Minibinder design against a bacterial sulfite oxidase-like oxidoreductase

The surface covered by this 77-residue minibinder is mostly loops, with a stretch of strand and part of a helix. It belongs to a bacterial sulfite oxidase-like oxidoreductase, and it mixes aromatic rings and leucines with threonines and basic side chains.

Target sequence: MKKLVSKDVLRENRLPPGQRGVEELPVLDLGKAEEIKKETWTLEISGLVENPVKISFKDLLALPQSQLKADIHCVTTWSKLDTYWEGVQTAELIKLAKPLSSAAFVLAWSEDGYSTALPLADFSKEDSLTAHKYAGEDLPHRYGGPVRLLVPSLYFWKSAKWLKKLEFLEKDRKGYWEERGYHAHGDPWTEERYGT

Starting binder: QPLTRRERKRRLANELIDLFMRIFEFREDYDKEAGDRFFAVVKTDPNEATEIVREYIRDNGLEQYLDELDEIVERYQ

Predicted complex (target, then binder):
Amino acid sequence: MKKLVSKDVLRENRLPPGQRGVEELPVLDLGKAEEIKKETWTLEISGLVENPVKISFKDLLALPQSQLKADIHCVTTWSKLDTYWEGVQTAELIKLAKPLSSAAFVLAWSEDGYSTALPLADFSKEDSLTAHKYAGEDLPHRYGGPVRLLVPSLYFWKSAKWLKKLEFLEKDRKGYWEERGYHAHGDPWTEERYGT
Amino acid sequence: QPLTRRERKRRLANELIDLFMRIFEFREDYDKEAGDRFFAVVKTDPNEATEIVREYIRDNGLEQYLDELDEIVERYQ
Repeated sequence: MKKLVSKDVLRENRLPPGQRGVEELPVLDLGKAEEIKKETWTLEISGLVENPVKISFKDLLALPQSQLKADIHCVTTWSKLDTYWEGVQTAELIKLAKPLSSAAFVLAWSEDGYSTALPLADFSKEDSLTAHKYAGEDLPHRYGGPVRLLVPSLYFWKSAKWLKKLEFLEKDRKGYWEERGYHAHGDPWTEERYGT
Repeated sequence: QPLTRRERKRRLANELIDLFMRIFEFREDYDKEAGDRFFAVVKTDPNEATEIVREYIRDNGLEQYLDELDEIVERYQ
């Protein structure tokens, strides 16, 4: 099993501008999402790809697994340092779906209707996961289980909970928070919190 | 350099978003109805957005945030 450490963990100062450390991973819930059982969970990958696929939780577990140590940064100023995840690198999903050369963005969809888009370059980073474990245990529902997107390089709203679908796009598309004034990119190190 | 009126409005809106969302940090009860009201106006009418946040704070017994809200508003008047 591959062991990964995200870049932020290796920084001399691990807190991006305007961030404060917290001891617990906070939960913000837009509404009550019904629990999704592993047995019925699926992930659809579509859009500008050569090979659209729909994979089950069993299929996800059959892909190469990685363990990741990462720091998590939220746009609302908290950072949780030293978080531990297990899952499948998004690069493995890219190998399956084979995005077209015109694909430049990924729109992630959650089971509760939440969506967010991010550049393919950030989605494909070595430390981006489809995570199914947190701190050595199955990912709890409140943290987005059974599977969530994890993109430590961007603010945490880009790490969609209850992951249902990944759609590859040529151009950016606003998701839930971007429509409400959040920055299109969300880089914590340049403090990309809100739109102009 | 002094801030333009447009820049003050934008910065006020951003700080109001920060405060409003921090109210729900560590809570499992984001108020979507209050949120929809707030986000509908925060960019175009930050004074109205301020009153929505103030009303929410008072209605929910969250008065520990009032001093910070007042400081934010005063900074950009």

The binder's first helix lies against target Tyr194, Thr76, Trp78 and Trp177. The following loop reaches target Leu30, and the second helix meets target Trp177 and Arg180. Every structure and binding change here is a computational prediction, not a laboratory observation. Each candidate is built from the best design so far, called the reference, and compared with it.

1. Q: Binder Lys43, on the second helix, only grazes target Gly181 and Thr196. Does K43R weaken the interaction? A: No, the predicted interaction is essentially unaffected. Arg43 hydrogen-bonds to the backbone of target Gly181, and binder Asn14 gains a bond to target Tyr194. However, binder Asp18 loses Tyr194 and binder Met21 loses target Thr76, so the changes may cancel. The start remains the reference.

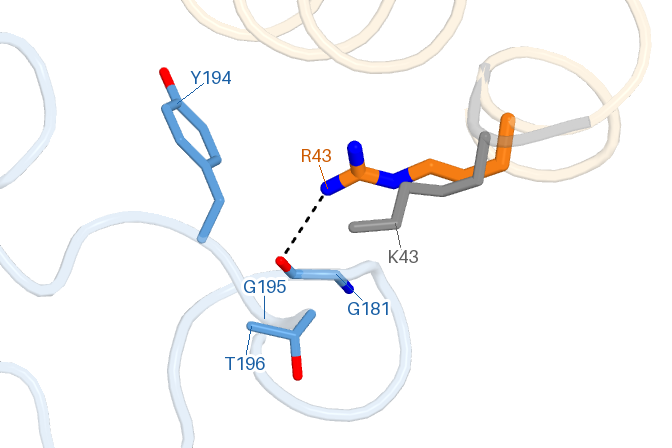
K43R beside target Gly181 and Thr196, with the old side chain gray, the new one orange and target residues blue. Throughout, dashed lines are the polar contacts of just the one model drawn; the text counts only contacts that most of the models share.

2. Q: Binder Met21, on the first helix, rests against target Leu28, Thr76 and Trp177. How does M21F alter the interaction? A: The modelled interaction is greatly diminished, and Met21 stays. No reliable binding arrangement emerges, perhaps because a rigid ring cannot fit where flexible methionine does.

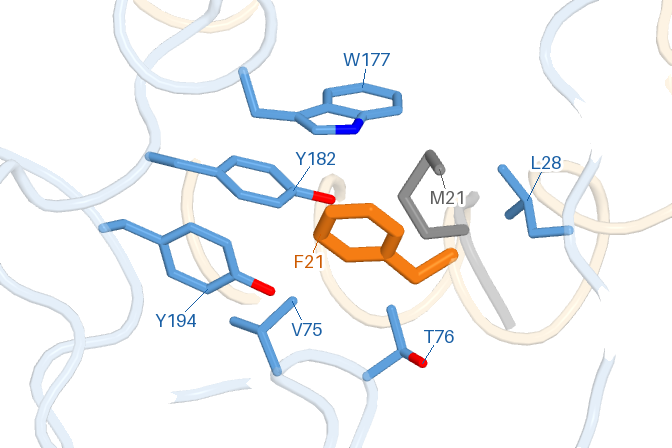
M21F laid onto the reference pose, near target Leu28, Thr76 and Trp177.

3. Q: Binder Asp18, a turn from Met21, lies against target Tyr194 and hydrogen-bonds to it. Does D18E/M21R raise, lower or preserve binding? A: It lowers predicted binding sharply and is dropped. The binder cannot be placed with confidence. Burying a charge in methionine's largely nonpolar surroundings is a plausible cause, although neither mutation is tested alone.

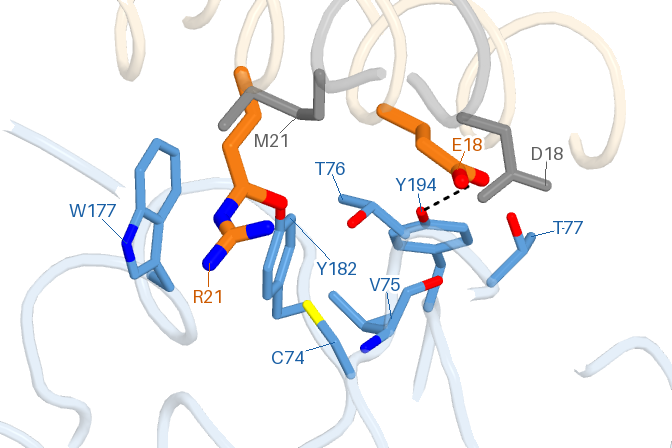
D18E/M21R with target Thr76, Trp177 and Tyr194.

4. Q: Binder Glu25, on the first helix, forms a salt bridge with target Arg20 and touches target Trp78. Is binding impaired by D18I/E25W, which also replaces the aspartate at target Tyr194? A: Yes, it is predicted to be severely impaired, and the reference stands. There is no trustworthy pose to inspect. Tryptophan may be too bulky here, but its effect cannot be separated from isoleucine's.

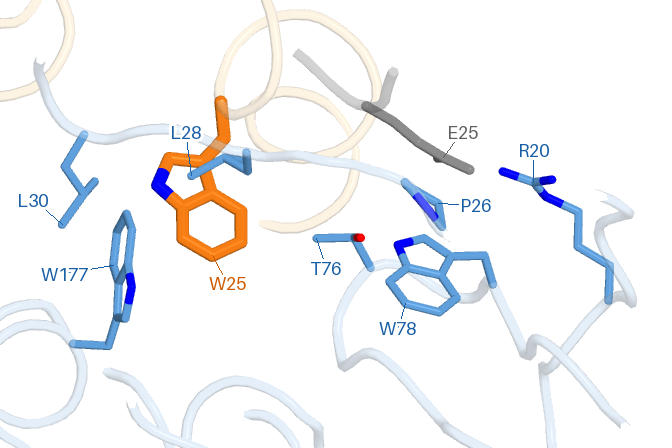
E25W laid onto the reference pose, near target Arg20, Thr76 and Trp78.

5. Q: Binder Ile17, on the first helix, leans on target Tyr194. Does I17R weaken the interaction? A: No, the computed interaction tightens greatly, and this candidate becomes the reference. Arg17 keeps that contact, adds target Tyr182 and hydrogen-bonds to the backbone of target Arg180. Arginine probably suits the site because its long stem can lie along aromatic rings while its tip reaches a carbonyl. Meanwhile binder Asp18 trades Tyr194 for a salt bridge with target Arg193, binder Asn14 bonds through its backbone to Tyr194, and binder Met21 leaves target Thr76.

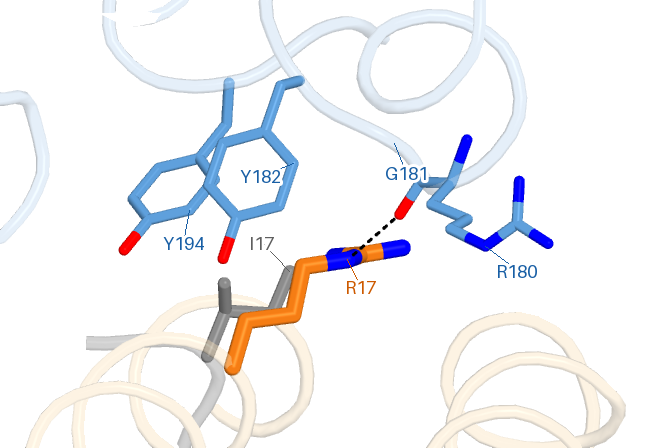
I17R with target Arg180, Tyr182 and Tyr194.

6. Q: On the binder's first helix, Asn14 now holds target Tyr194 and Asp18 pairs with target Arg193. How does N14H/D18H alter the interaction? A: The predicted interaction is diminished, so neither mutation is kept. His14 touches Tyr194 and bonds to the backbone of target Gly195, while His18 touches target Thr77 and bonds to Tyr194. These contacts apparently fail to repay the loss of the salt bridge and Asn14's backbone bond.

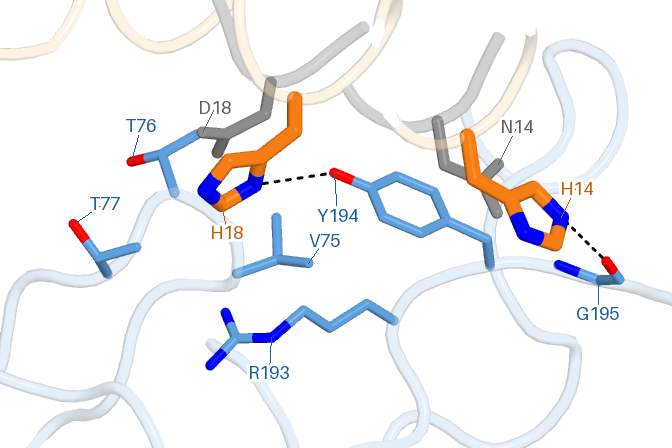
N14H/D18H with target Thr77, Arg193, Tyr194 and Gly195.

7. Q: Binder Asp18 still pairs with target Arg193. Does D18N raise, lower or preserve binding? A: It preserves predicted binding, and the reference is unchanged. Asn18 merely brushes target Val75, Thr76, Thr77 and Tyr194, which suggests that the lost salt bridge is worth little.

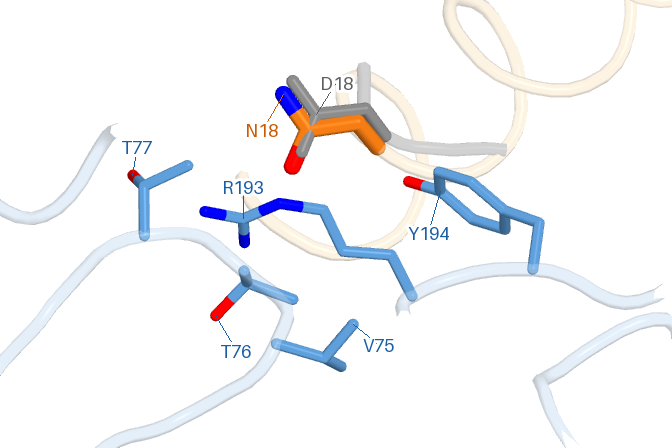
D18N with target Thr76, Thr77, Arg193 and Tyr194.

8. Q: Binder Tyr30, in the loop, sits against target Leu28 and Leu30. Is binding impaired by Y30F? A: Yes, modelled binding is impaired, and tyrosine stays. Phe30 touches both leucines, though binder Phe39 loses contact with target Tyr182. The local contacts do not explain why removing the hydroxyl matters.

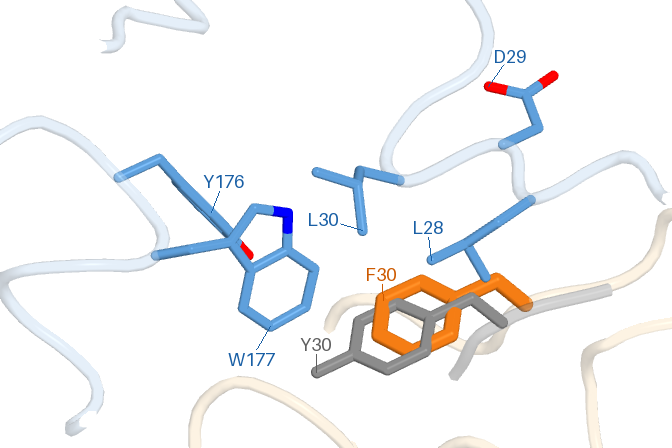
Y30F with target Leu28, Leu30 and Trp177.

9. Q: Binder Asp18 has its salt bridge to target Arg193, while binder Asp29, in the loop, has no lasting partner. Does D18L/D29K weaken the interaction? A: No, the predicted interaction tightens, and both mutations join I17R in the reference. Leu18 nestles against target Thr76 and Thr77, and Lys29 skims target Leu28 and Asp29. Binder Glu25 exchanges its salt bridge and Trp78 packing for hydrogen bonds to target Thr76 and Trp78, while binder Met21 loses Leu28. Leucine may suit the threonine methyl groups, and lysine may relieve repulsion from target Asp29, but neither earns the credit alone.

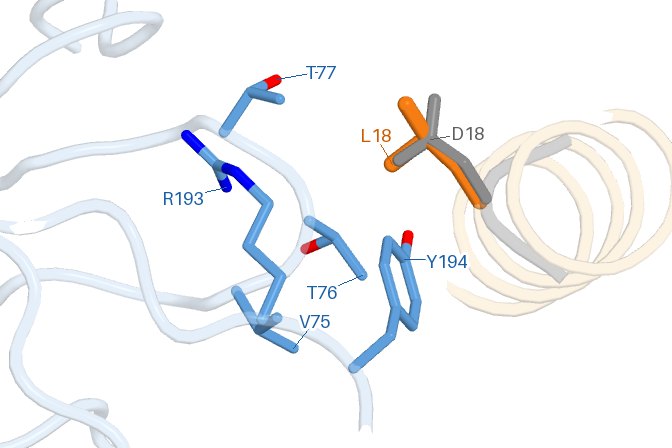
D18L with target Thr76, Thr77 and Arg193.

10. Q: Binder Gln64, on the fourth helix, makes no persistent target contact. How does Q64E alter the interaction? A: It leaves the computed interaction essentially unaltered and is not carried forward. Glu64 also finds no partner, presumably being too far from the interface.

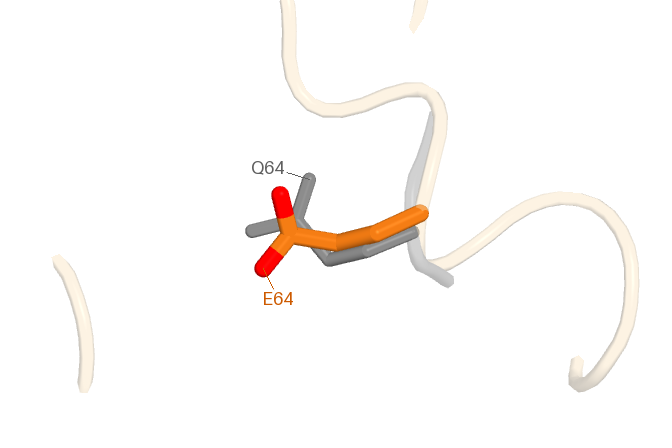
Q64E, with no target residue near enough to draw.

11. Q: On the first helix, binder Arg22 sits near the similarly charged target Arg20, and binder Glu25 bonds to target Thr76 and Trp78. Does R22L/E25R raise, lower or preserve binding? A: It lowers predicted binding greatly, and the reference stands. The binder shifts, leaving Leu22 scarcely touching target Trp177 and Arg25 without a stable partner. Losing glutamate's bonds and placing another positive charge near Arg20 probably outweigh any relief at position 22.

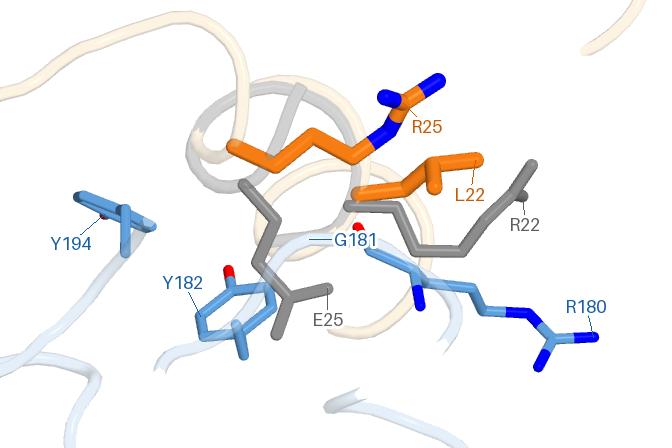
R22L/E25R with the old binder laid onto the new pose, near target Arg180, Tyr182 and Tyr194.

12. Q: Binder Phe39, on the second helix, contacts target Trp177, Arg180 and Tyr182, while binder Asn14 holds target Tyr194. Is binding impaired by N14H/F39Y? A: Yes, heavily in the prediction, so the pair is dropped. In a shifted pose, His14 bonds to Tyr194 and Tyr39 to Tyr182, but Tyr39 loses Arg180 and binder Glu25 loses its bond to target Trp78. Accommodating either new side chain may pull the interface out of register.

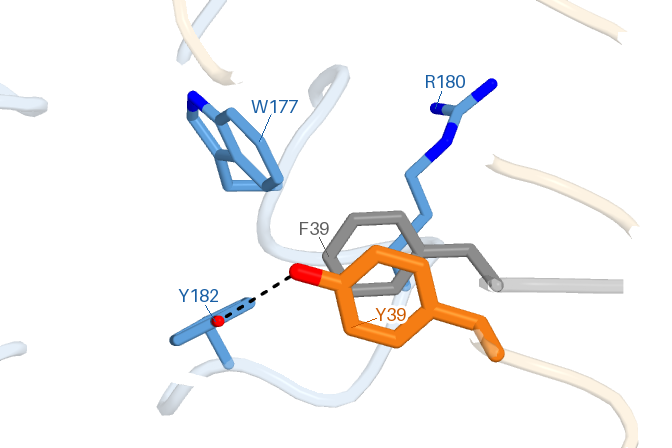
F39Y with target Trp177, Arg180 and Tyr182.

13. Q: Binder Lys29 skims target Leu28 and Asp29. Binder Tyr30 now contacts target Leu28, Leu30 and Trp177, and bonds backbone to backbone with target Asp29. Does K29H/Y30I weaken the interaction? A: No, the modelled interaction is essentially unaffected, and the reference stays. His29 remains peripheral, while Ile30 keeps the packing and backbone bond. An aromatic ring seems dispensable here, at least alongside His29.

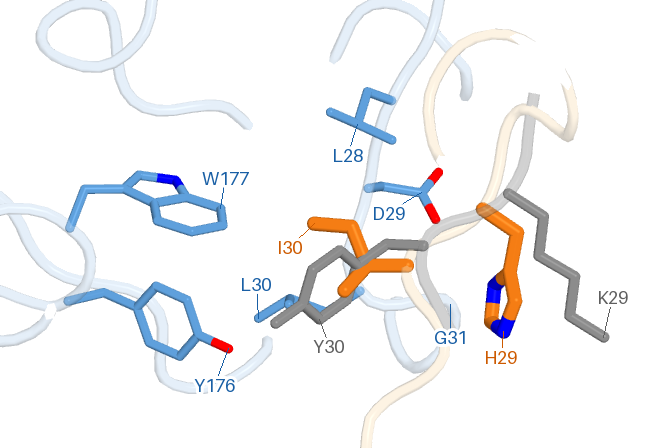
K29H/Y30I with target Leu28, Asp29, Leu30 and Trp177.

14. Q: Binder Asn14 rests on target Tyr194 and bonds to it through its own backbone. How does N14Y alter the interaction? A: The predicted interaction is greatly diminished, and Asn14 stays. Tyr14 hydrogen-bonds to target Glu191 and Arg193, but the binder moves. Its Arg17 loses target Arg180 and Tyr182, and its Lys32 approaches Arg180's positive charge. The larger ring likely gains its contacts at the expense of more valuable ones.

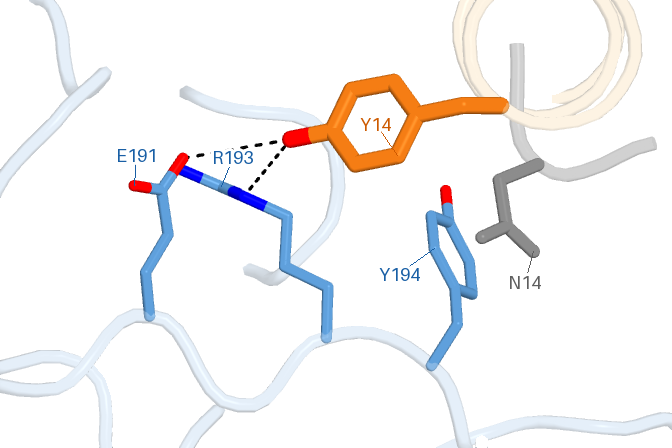
N14Y with target Glu191, Arg193 and Tyr194.

15. Q: Does N14S, which shortens the same binder side chain against target Tyr194, raise, lower or preserve binding? A: It lowers computed binding sharply and is not kept. Ser14 still touches Tyr194, but the backbone bond is gone. Since both smaller and larger replacements fare badly, asparagine's particular shape may position the helix against this ring.

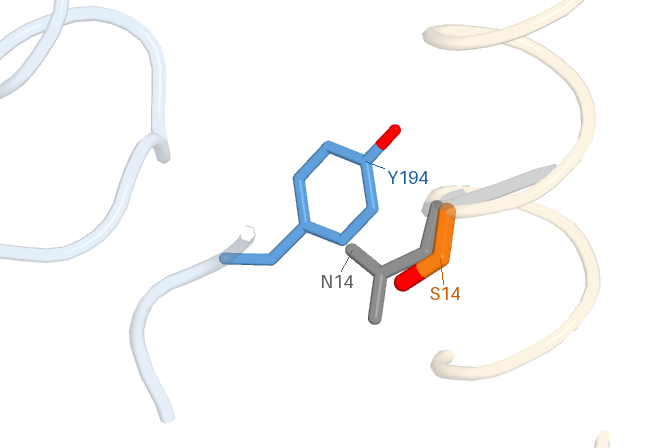
N14S with target Tyr194.

The best design overall is candidate 9, carrying I17R/D18L/D29K, and it is predicted to bind far better than the start.

Final binder: QPLTRRERKRRLANELRLLFMRIFEFREKYDKEAGDRFFAVVKTDPNEATEIVREYIRDNGLEQYLDELDEIVERYQ

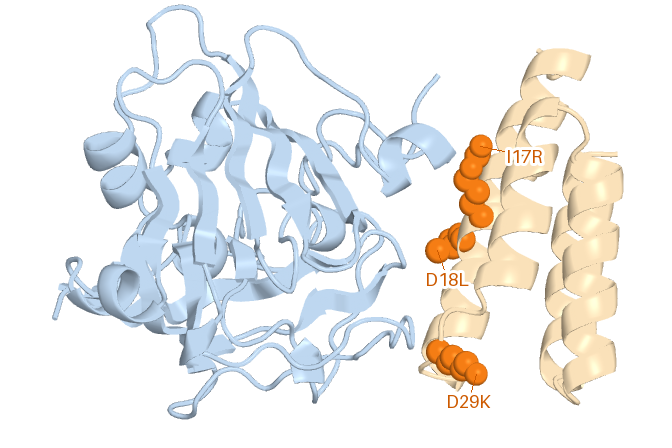
The final complex, with the target pale blue, the binder pale orange and the I17R/D18L/D29K side chains as orange spheres.

What does this target want from a binder? On the first helix, the predictions favor asparagine at 14 against target Tyr194, flexible nonpolar methionine at 21 against target Trp177, and glutamate at 25 bonding to target Thr76 and Trp78. The clearest gain is arginine at 17, spanning target Tyr182, Tyr194 and the Arg180 backbone. Leucine at 18 and lysine at 29 are favored as a pair.

Beyond that helix, the predictions support tyrosine at 30 against the target's leucines, with isoleucine tolerated alongside His29 and phenylalanine disfavored. They also support phenylalanine at 39 against target Trp177 and Tyr182, although this position, like 25, is never changed alone. They argue against resizing binder residue 14, putting a ring or a charge at 21, and adding hydrogen bonds that displace the rest of the interface.